The starting design is an 84-residue minibinder that lays its first and third helices against a WXG100 family type VII secretion target from Nocardia.

Target sequence: MSGRLESYRDLLVKASEKTGEVRDGINGVVNTFTAQADSLGTPWGNDSLGNQFANGDQGYLASKKNILEGASNMAGTFANFSQSQKDSADELERTEEANRQGFQQAAQ

Starting binder: NSSEAKYAIETLKRLGPILIAIYEIRQNGGSPRLKRKALEMIEAEMERQQAVVDSDDDDVSDRAKAFAKDVLHLLRLLKKFVKN

On helix 1, the binder's I9, L12, L15, L19 and Y23 follow a hydrophobic strip running from target I26 past F33 to L40, and R26 meets the target loop that carries P43, W44 and D47. On helix 3, the binder's F67, V71, L74, L78 and F81 cover a second strip, from target M74 past I67 and Y60 to F53. All structures and binding outcomes here come from prediction, and none has been measured in an assay. Each candidate makes swaps in the current lead, initially the starting design, and is compared with it.

## Candidate 1: positions 26 and 74

R26P/L74A ranks worse. In the current lead, binder R26 hydrogen-bonds to the backbone of target P43 and W44 and forms a salt bridge with D47, while binder L74 rests against target Y60, S63 and I67. The candidate cannot be placed reliably on the target. Proline removes a charge and strains a helix, and alanine gives up most of leucine's surface, so either could be responsible.

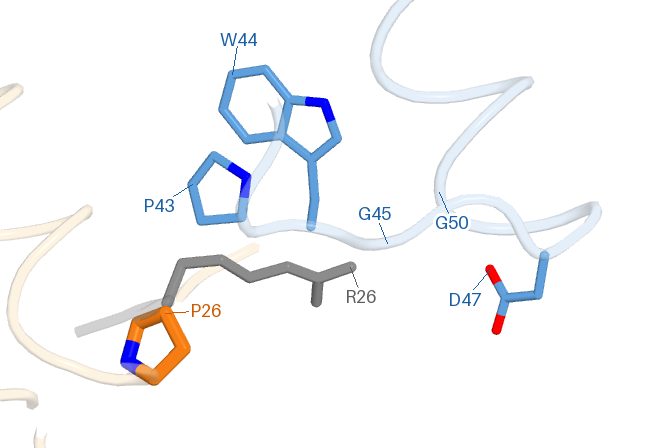
R26P beside target P43, W44 and D47, with the old side chain in gray, the new one in orange and target residues in blue. Each close-up shows one of several predicted models, with close polar atoms joined by dashes; the text follows the consensus of the predictions, so the two can differ.

## Candidate 2: positions 5 and 74

A5M/L74P is predicted to impair binding. Binder A5 had fitted against target A75, and L74 against Y60, S63 and I67, but the new binding arrangement is uncertain. Proline lacks the backbone NH that a helix needs and may distort helix 3, although crowding by methionine is also possible.

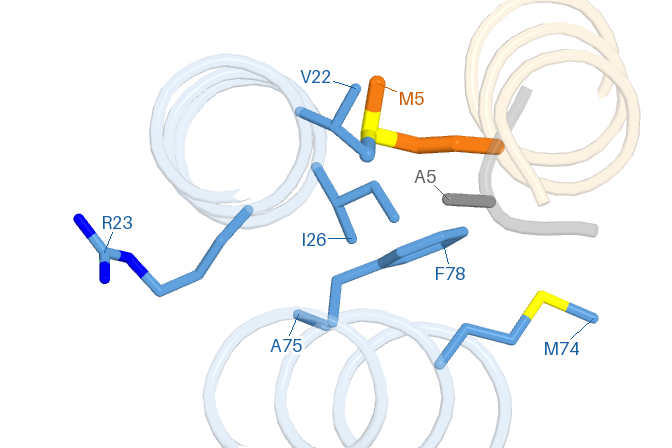
A5M near target I26, M74, A75 and F78.

## Candidate 3: positions 12 and 63

With L12M/R63K, predicted affinity falls. Binder L12 had touched target V29 and L68, while binder R63 lay against target M74 and hydrogen-bonded to the backbone of N73. Both swaps look conservative, yet methionine is more flexible than leucine and lysine offers fewer hydrogen-bond donors than arginine. No dependable model of the complex emerges to show which matters.

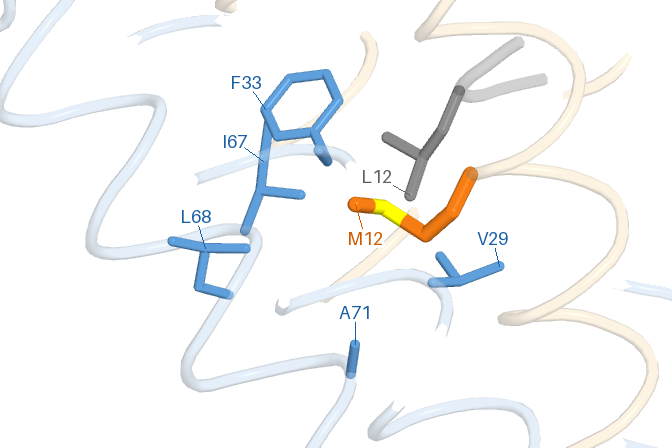
L12M among target V29, F33, I67 and L68.

## Candidate 4: positions 23 and 78

Y23F/L78F ranks better and becomes the current lead. Binder Y23 had reached target L40 and P43, and F23 adds W44, F53 and Y60. At binder position 78, phenylalanine keeps leucine's contact with target F53 and adds Y60. Binder F81 and N84 also pick up target L49, while R26 lets go of P43, which Q27 now touches.

Removing a hydroxyl plausibly makes the ring at 23 easier to bury, and a ring at 78 offers more surface to the target's aromatic cluster. The credit belongs to the pair.

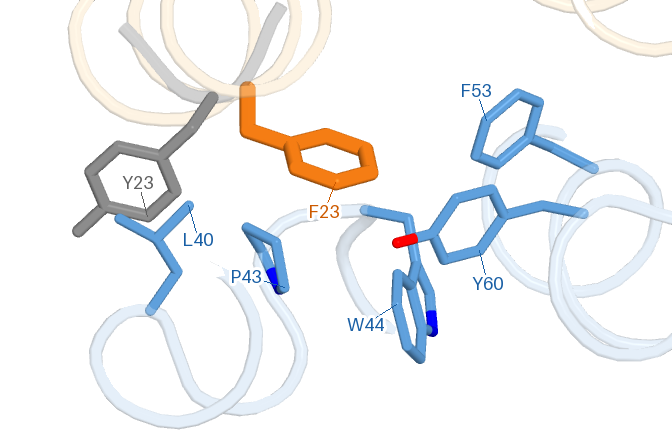
Y23F among target L40, P43, W44, F53 and Y60, with the old binder laid onto the new pose.

## Candidate 5: positions 10 and 74

E10D/L74I is predicted to be tolerated, with no clear gain, so the current lead stays. Neither acid at binder position 10 engages the target consistently. I74 retains leucine's contacts with target Y60, S63 and I67, and binder H73 gains a hydrogen bond to S63. The site appears to accept a different branching pattern when size and hydrophobicity are preserved.

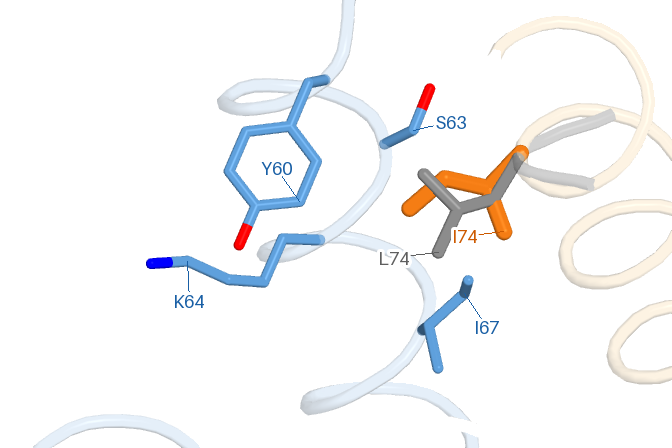
L74I beside target Y60, S63 and I67.

## Candidate 6: positions 9 and 28

I9F/N28Y leaves predicted affinity about the same. Binder F9 keeps isoleucine's contacts with target G25 and I26 and extends to S16 and V29. Binder N28 had only grazed target R4, whereas Y28 leans against it and forms a hydrogen bond. The added contacts bring no evident benefit, and the swaps are not kept.

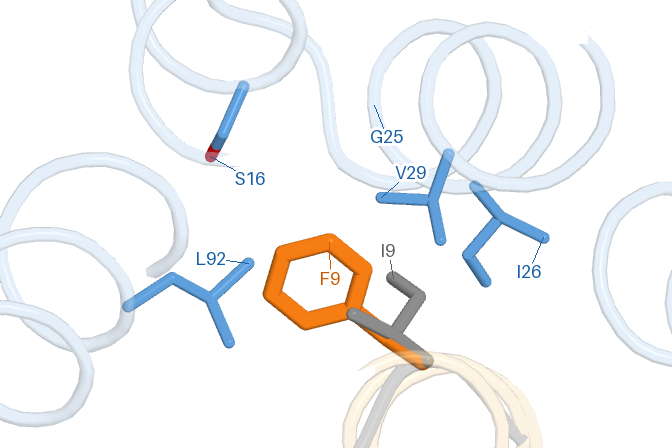
I9F near target S16, G25, I26 and V29, with the old binder laid onto the new pose.

## Candidate 7: positions 4 and 19

E4K/L19V ranks level with the current lead and is set aside. Binder E4 had rested on target M74, which K4 hardly reaches. The shorter V19 holds target F33 but loses Y60, and binder R63 loses its hydrogen bond to the backbone of target N73. These contacts seem individually dispensable, as does the negative charge at position 4.

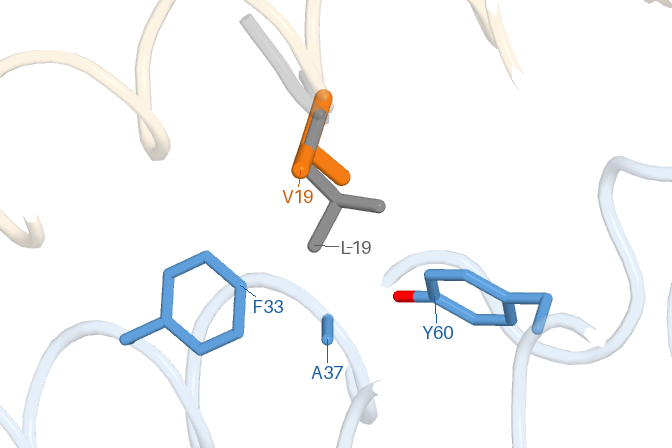
L19V near target F33, A37 and Y60.

## Candidate 8: positions 9 and 84

I9V/N84H is computed to be neutral, and the current lead is unchanged. Binder V9 keeps target I26 but gives up G25, and H84 meets target L49 just as asparagine did. Binder F23 also loses target L40. Having accepted both phenylalanine and valine, position 9 appears to allow a range of hydrophobic sizes.

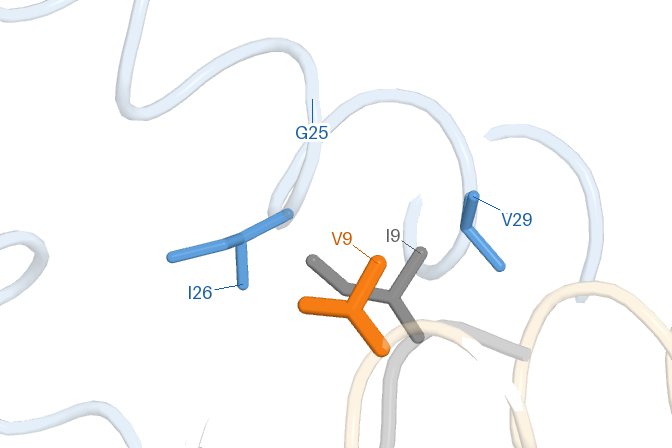
I9V beside target G25, I26 and V29.

## Candidate 9: positions 16 and 26

G16V/R26V is predicted to be severely damaging, and the binder's placement becomes unreliable. Binder G16 had sat just within reach of target F33 and Q36, where a branched side chain might crowd the helices. At binder position 26, valine can supply neither arginine's hydrogen bond to the backbone of target W44 nor its salt bridge with D47. Either swap could account for the loss.

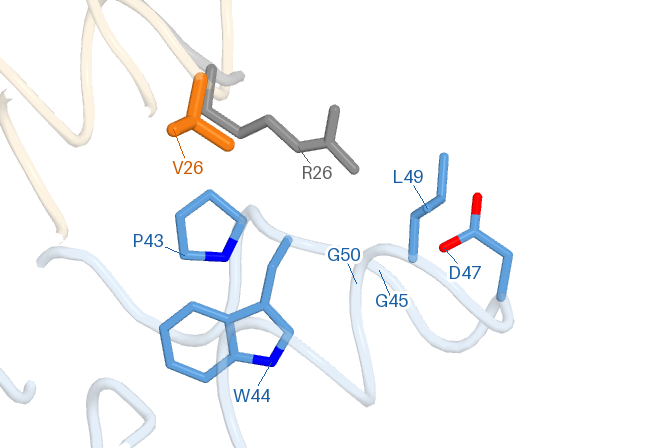
R26V beside target P43, W44 and D47.

## Candidate 10: positions 9 and 23

I9W/F23I ranks far worse, with no trustworthy arrangement of the two chains. Binder F23 had spanned target L40, P43, W44, F53 and Y60, a hollow that isoleucine probably fills poorly. Since position 9 has accepted a ring before, suspicion falls on position 23, but tryptophan could simply be too large beside target G25 and I26.

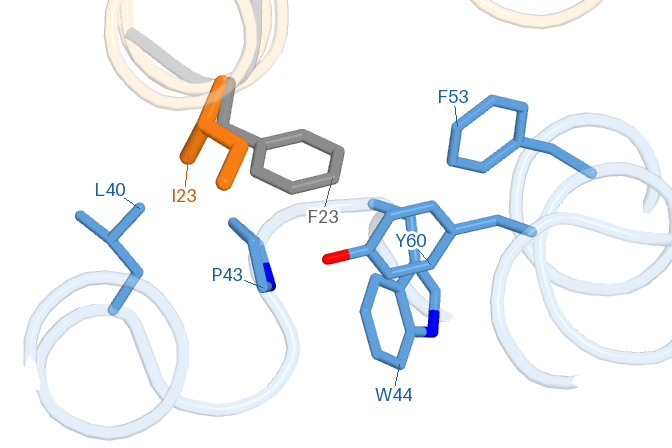
F23I near target L40, P43, W44, F53 and Y60, with the variant laid onto the earlier design's pose.

## Candidate 11: positions 21 and 41

Predicted affinity hardly moves with A21Y/M41L, which is not carried forward. Neither binder position makes a lasting contact with the target, before or after. Elsewhere, binder I20 trades target Q36 for R9 and L12, binder E24 reaches target L5, and F23 loses target L40. These shifts, mostly involving the target's N-terminal segment, give no net advantage.

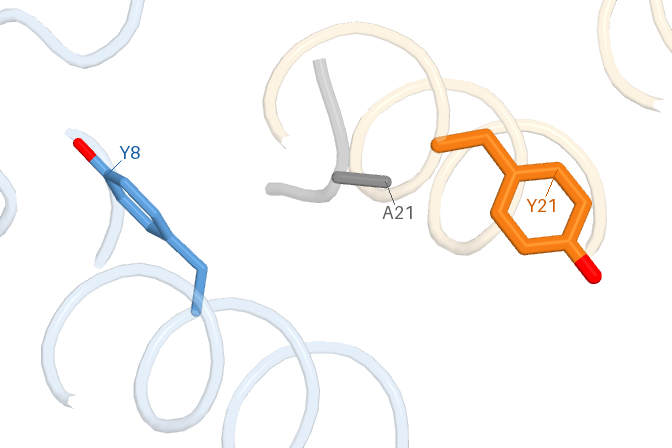
A21Y near target Y8.

## Candidate 12: positions 2 and 43

With S2M/E43D, predicted affinity rises sharply, and this becomes the current lead. Binder S2 had no consistent partner, but M2 reaches target V22. Binder position 43, on helix 2, stays out of the interface. Contacts along helix 1 also change: binder A5 moves from target A75 to I26 and F78, and L19 gains target L40, while Y7 leaves target M74 and A8 leaves A71.

A flexible hydrophobic side chain may secure the start of helix 1 and help it settle against the target. Methionine is the likelier cause, though it is not tested apart from E43D.

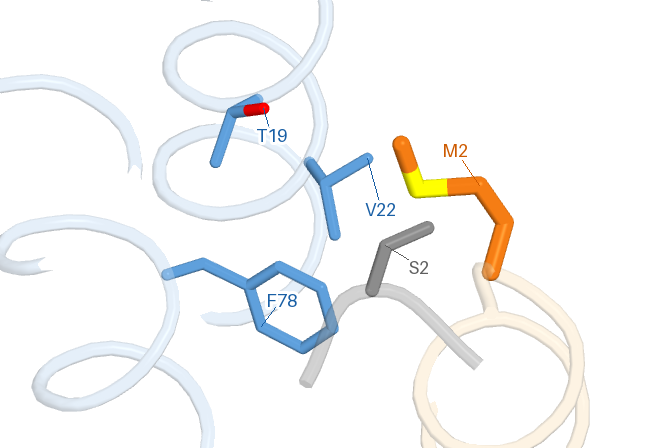
S2M near target T19, V22 and F78.

## Candidate 13: positions 26 and 81

R26K/F81Q is predicted to be tolerated but does not displace the current lead. Binder K26 touches target P43 and loses both the hydrogen bond to W44 and the salt bridge with D47. Binder Q81 keeps target F53 but gives up W44 and L49. Arginine's exact bonds are therefore not essential in this model. A long, positive side chain near the acidic loop may be enough.

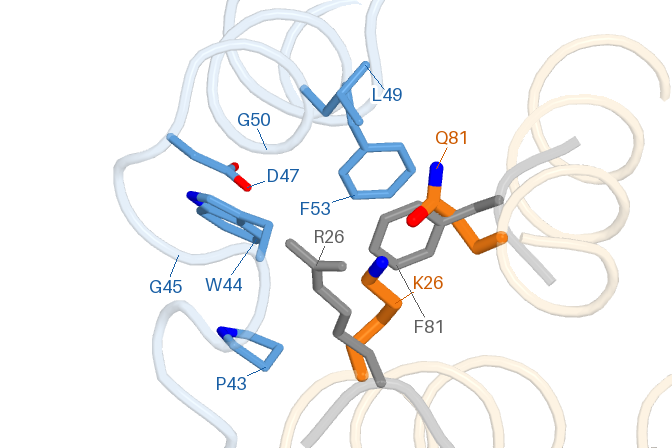
R26K and F81Q near target P43, W44, D47, L49 and F53.

## Candidate 14: positions 4 and 12

E4P/L12M is computed to be strongly unfavorable. Binder P4 retains only a faint contact with target M74, while M12 keeps target V29 and adds F33 and I67. The contacts alone do not explain so large a drop. Proline may disturb the start of helix 1, or methionine may fit less well despite reaching further. L12M has now appeared in two poorer candidates, each time with another swap.

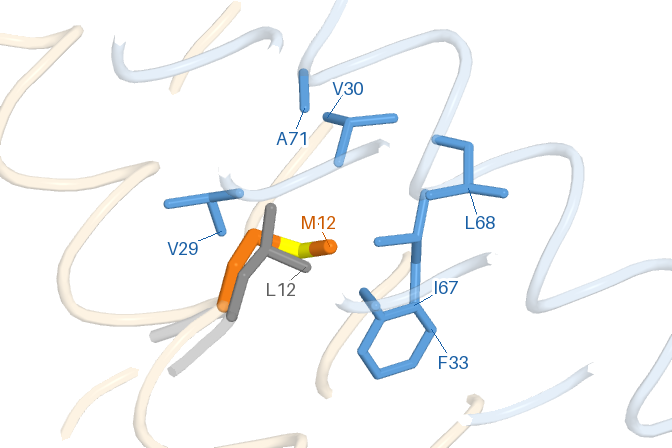
L12M among target V29, F33 and I67.

## Candidate 15: positions 26 and 74

R26Y/L74Q is predicted to impair binding greatly, and no convincing complex is found. Tyrosine removes the binder's positive charge beside target D47. Glutamine puts a polar amide where binder L74 met target Y60, S63 and I67, and burying an amide without hydrogen-bond partners is costly. Both changes are plausible liabilities.

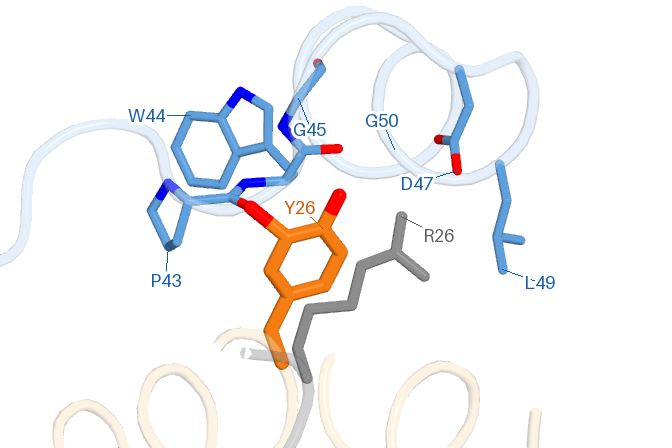
R26Y beside target P43, W44, D47 and L49.

## Candidate 16: positions 15 and 81

L15A/F81V ranks about the same, so the current lead is retained. Binder A15 still touches target F33, as leucine did. V81 holds target F53 but loses W44 and L49, and binder N84 also leaves L49. As with glutamine, the result suggests that position 81 does not need a ring.

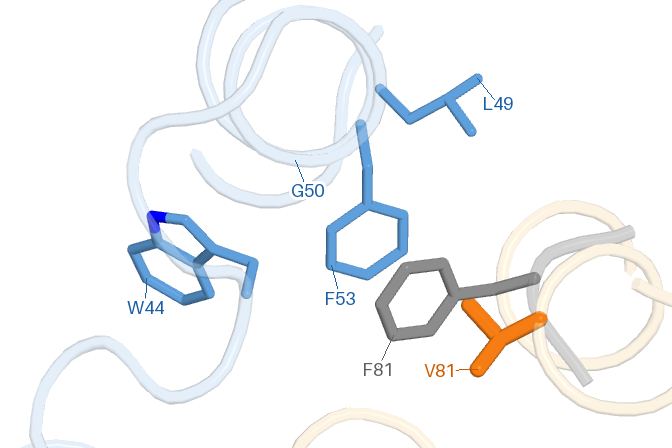
F81V near target W44, L49 and F53.

## Candidate 17: positions 9 and 26

Predicted affinity falls steeply with I9M/R26Y. Binder M9 preserves isoleucine's contacts with target G25, I26 and V29. Binder Y26 lies against target P43, W44 and F53, without arginine's hydrogen bond or salt bridge. Meanwhile binder F23 loses target F53, and F81 loses W44 and L49.

Lysine lost those same polar bonds at little cost, so their absence is an incomplete explanation. The missing charge, or a ring intruding on its neighbors' space, fits the evidence better.

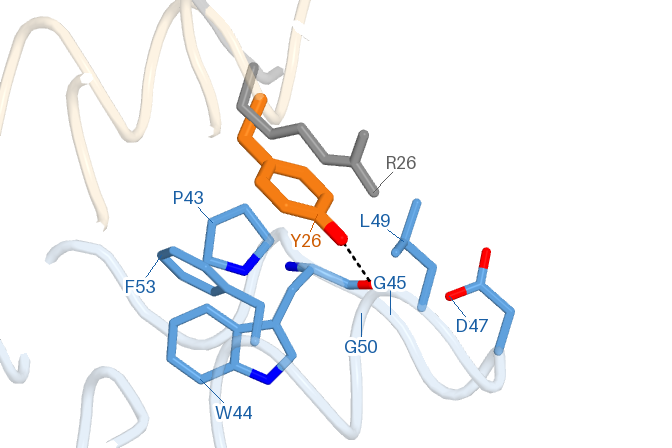
R26Y near target P43, W44, D47 and F53.

## Candidate 18: positions 77 and 81

L77V/F81L is predicted to be advantageous and becomes the current lead. Binder V77 keeps target F53 and G59 and adds Y60, while L81 keeps L49 and F53 and releases W44. Binder I22 now reaches target F53, D70 meets N66, and H73 still hydrogen-bonds to Q58, though no longer to its backbone.

Smaller side chains may let helix 3 sit more snugly. Other reductions at 81 came in neutral candidates, so shrinking that residue is not evidently sufficient, and neither swap is isolated here.

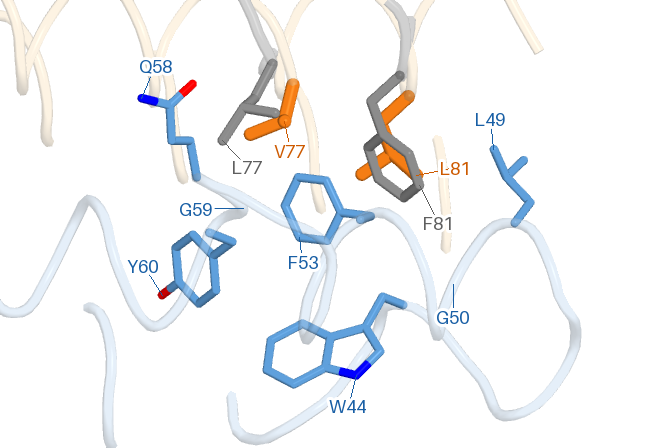
L77V and F81L near target L49, F53, G59 and Y60.

## Candidate 19: positions 13 and 26

K13V/R26V ranks far worse. Binder K13 had lain against target V29, which valine only brushes. V26 touches target P43 and W44 but forms neither of arginine's polar bonds. Binder F23 loses target F53, and L81 and N84 lose L49. K13V may contribute, but the result fits a pattern: every candidate with an uncharged residue at 26 fares worse.

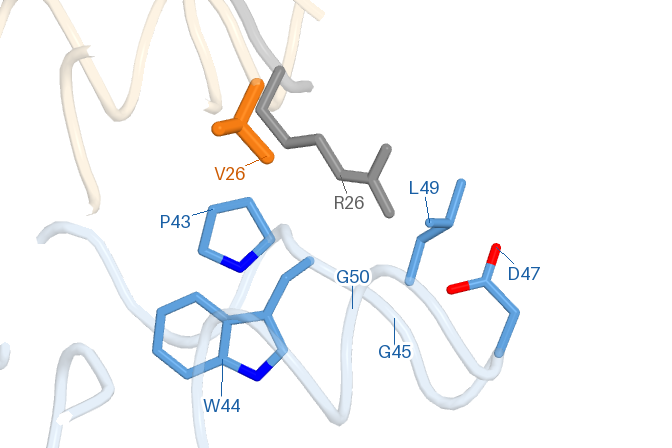
R26V near target P43, W44, D47 and L49.

## The final design and what the target wants

Candidate 18 is the best overall. It carries S2M/Y23F/E43D/L77V/L78F/F81L and ranks far better than the starting design, with a confidently predicted interface.

Final binder: NMSEAKYAIETLKRLGPILIAIFEIRQNGGSPRLKRKALEMIDAEMERQQAVVDSDDDDVSDRAKAFAKDVLHLLRVFKKLVKN

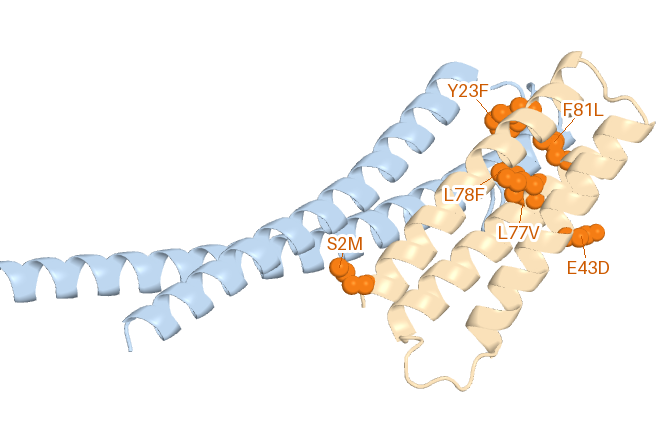
The whole final complex, with the target in pale blue, the binder in pale orange and the side chains that differ from the start as orange spheres.

The predictions favor two intact helices presenting a long hydrophobic face, with a positive charge beside the target's loop. Because every swap came in a pair, the preferences at single positions are inferences.

At the aromatic cluster of target W44, F53 and Y60, the favored binder has phenylalanines at 23 and 78, flanked by the smaller V77 and L81. Binder position 26 appears to need a long, positive side chain near target D47, with arginine retained and lysine tolerated. Position 74 suits leucine or isoleucine against target Y60 and I67. At the other end of the interface, methionine at binder position 2, facing target V22, accompanies the largest predicted gain. Between these sites, leucine remains the safer choice at binder position 12.

There is more freedom at binder position 9, which accepts valine or phenylalanine, and at 15, 19 and 81, which accept smaller residues. The predictions argue against uncharged residues at 26 and against alanine or glutamine at 74. They also give reason to be wary of prolines in the binding helices, valine in place of G16 and loss of the ring at 23. Added contacts alone do not reliably improve predicted binding.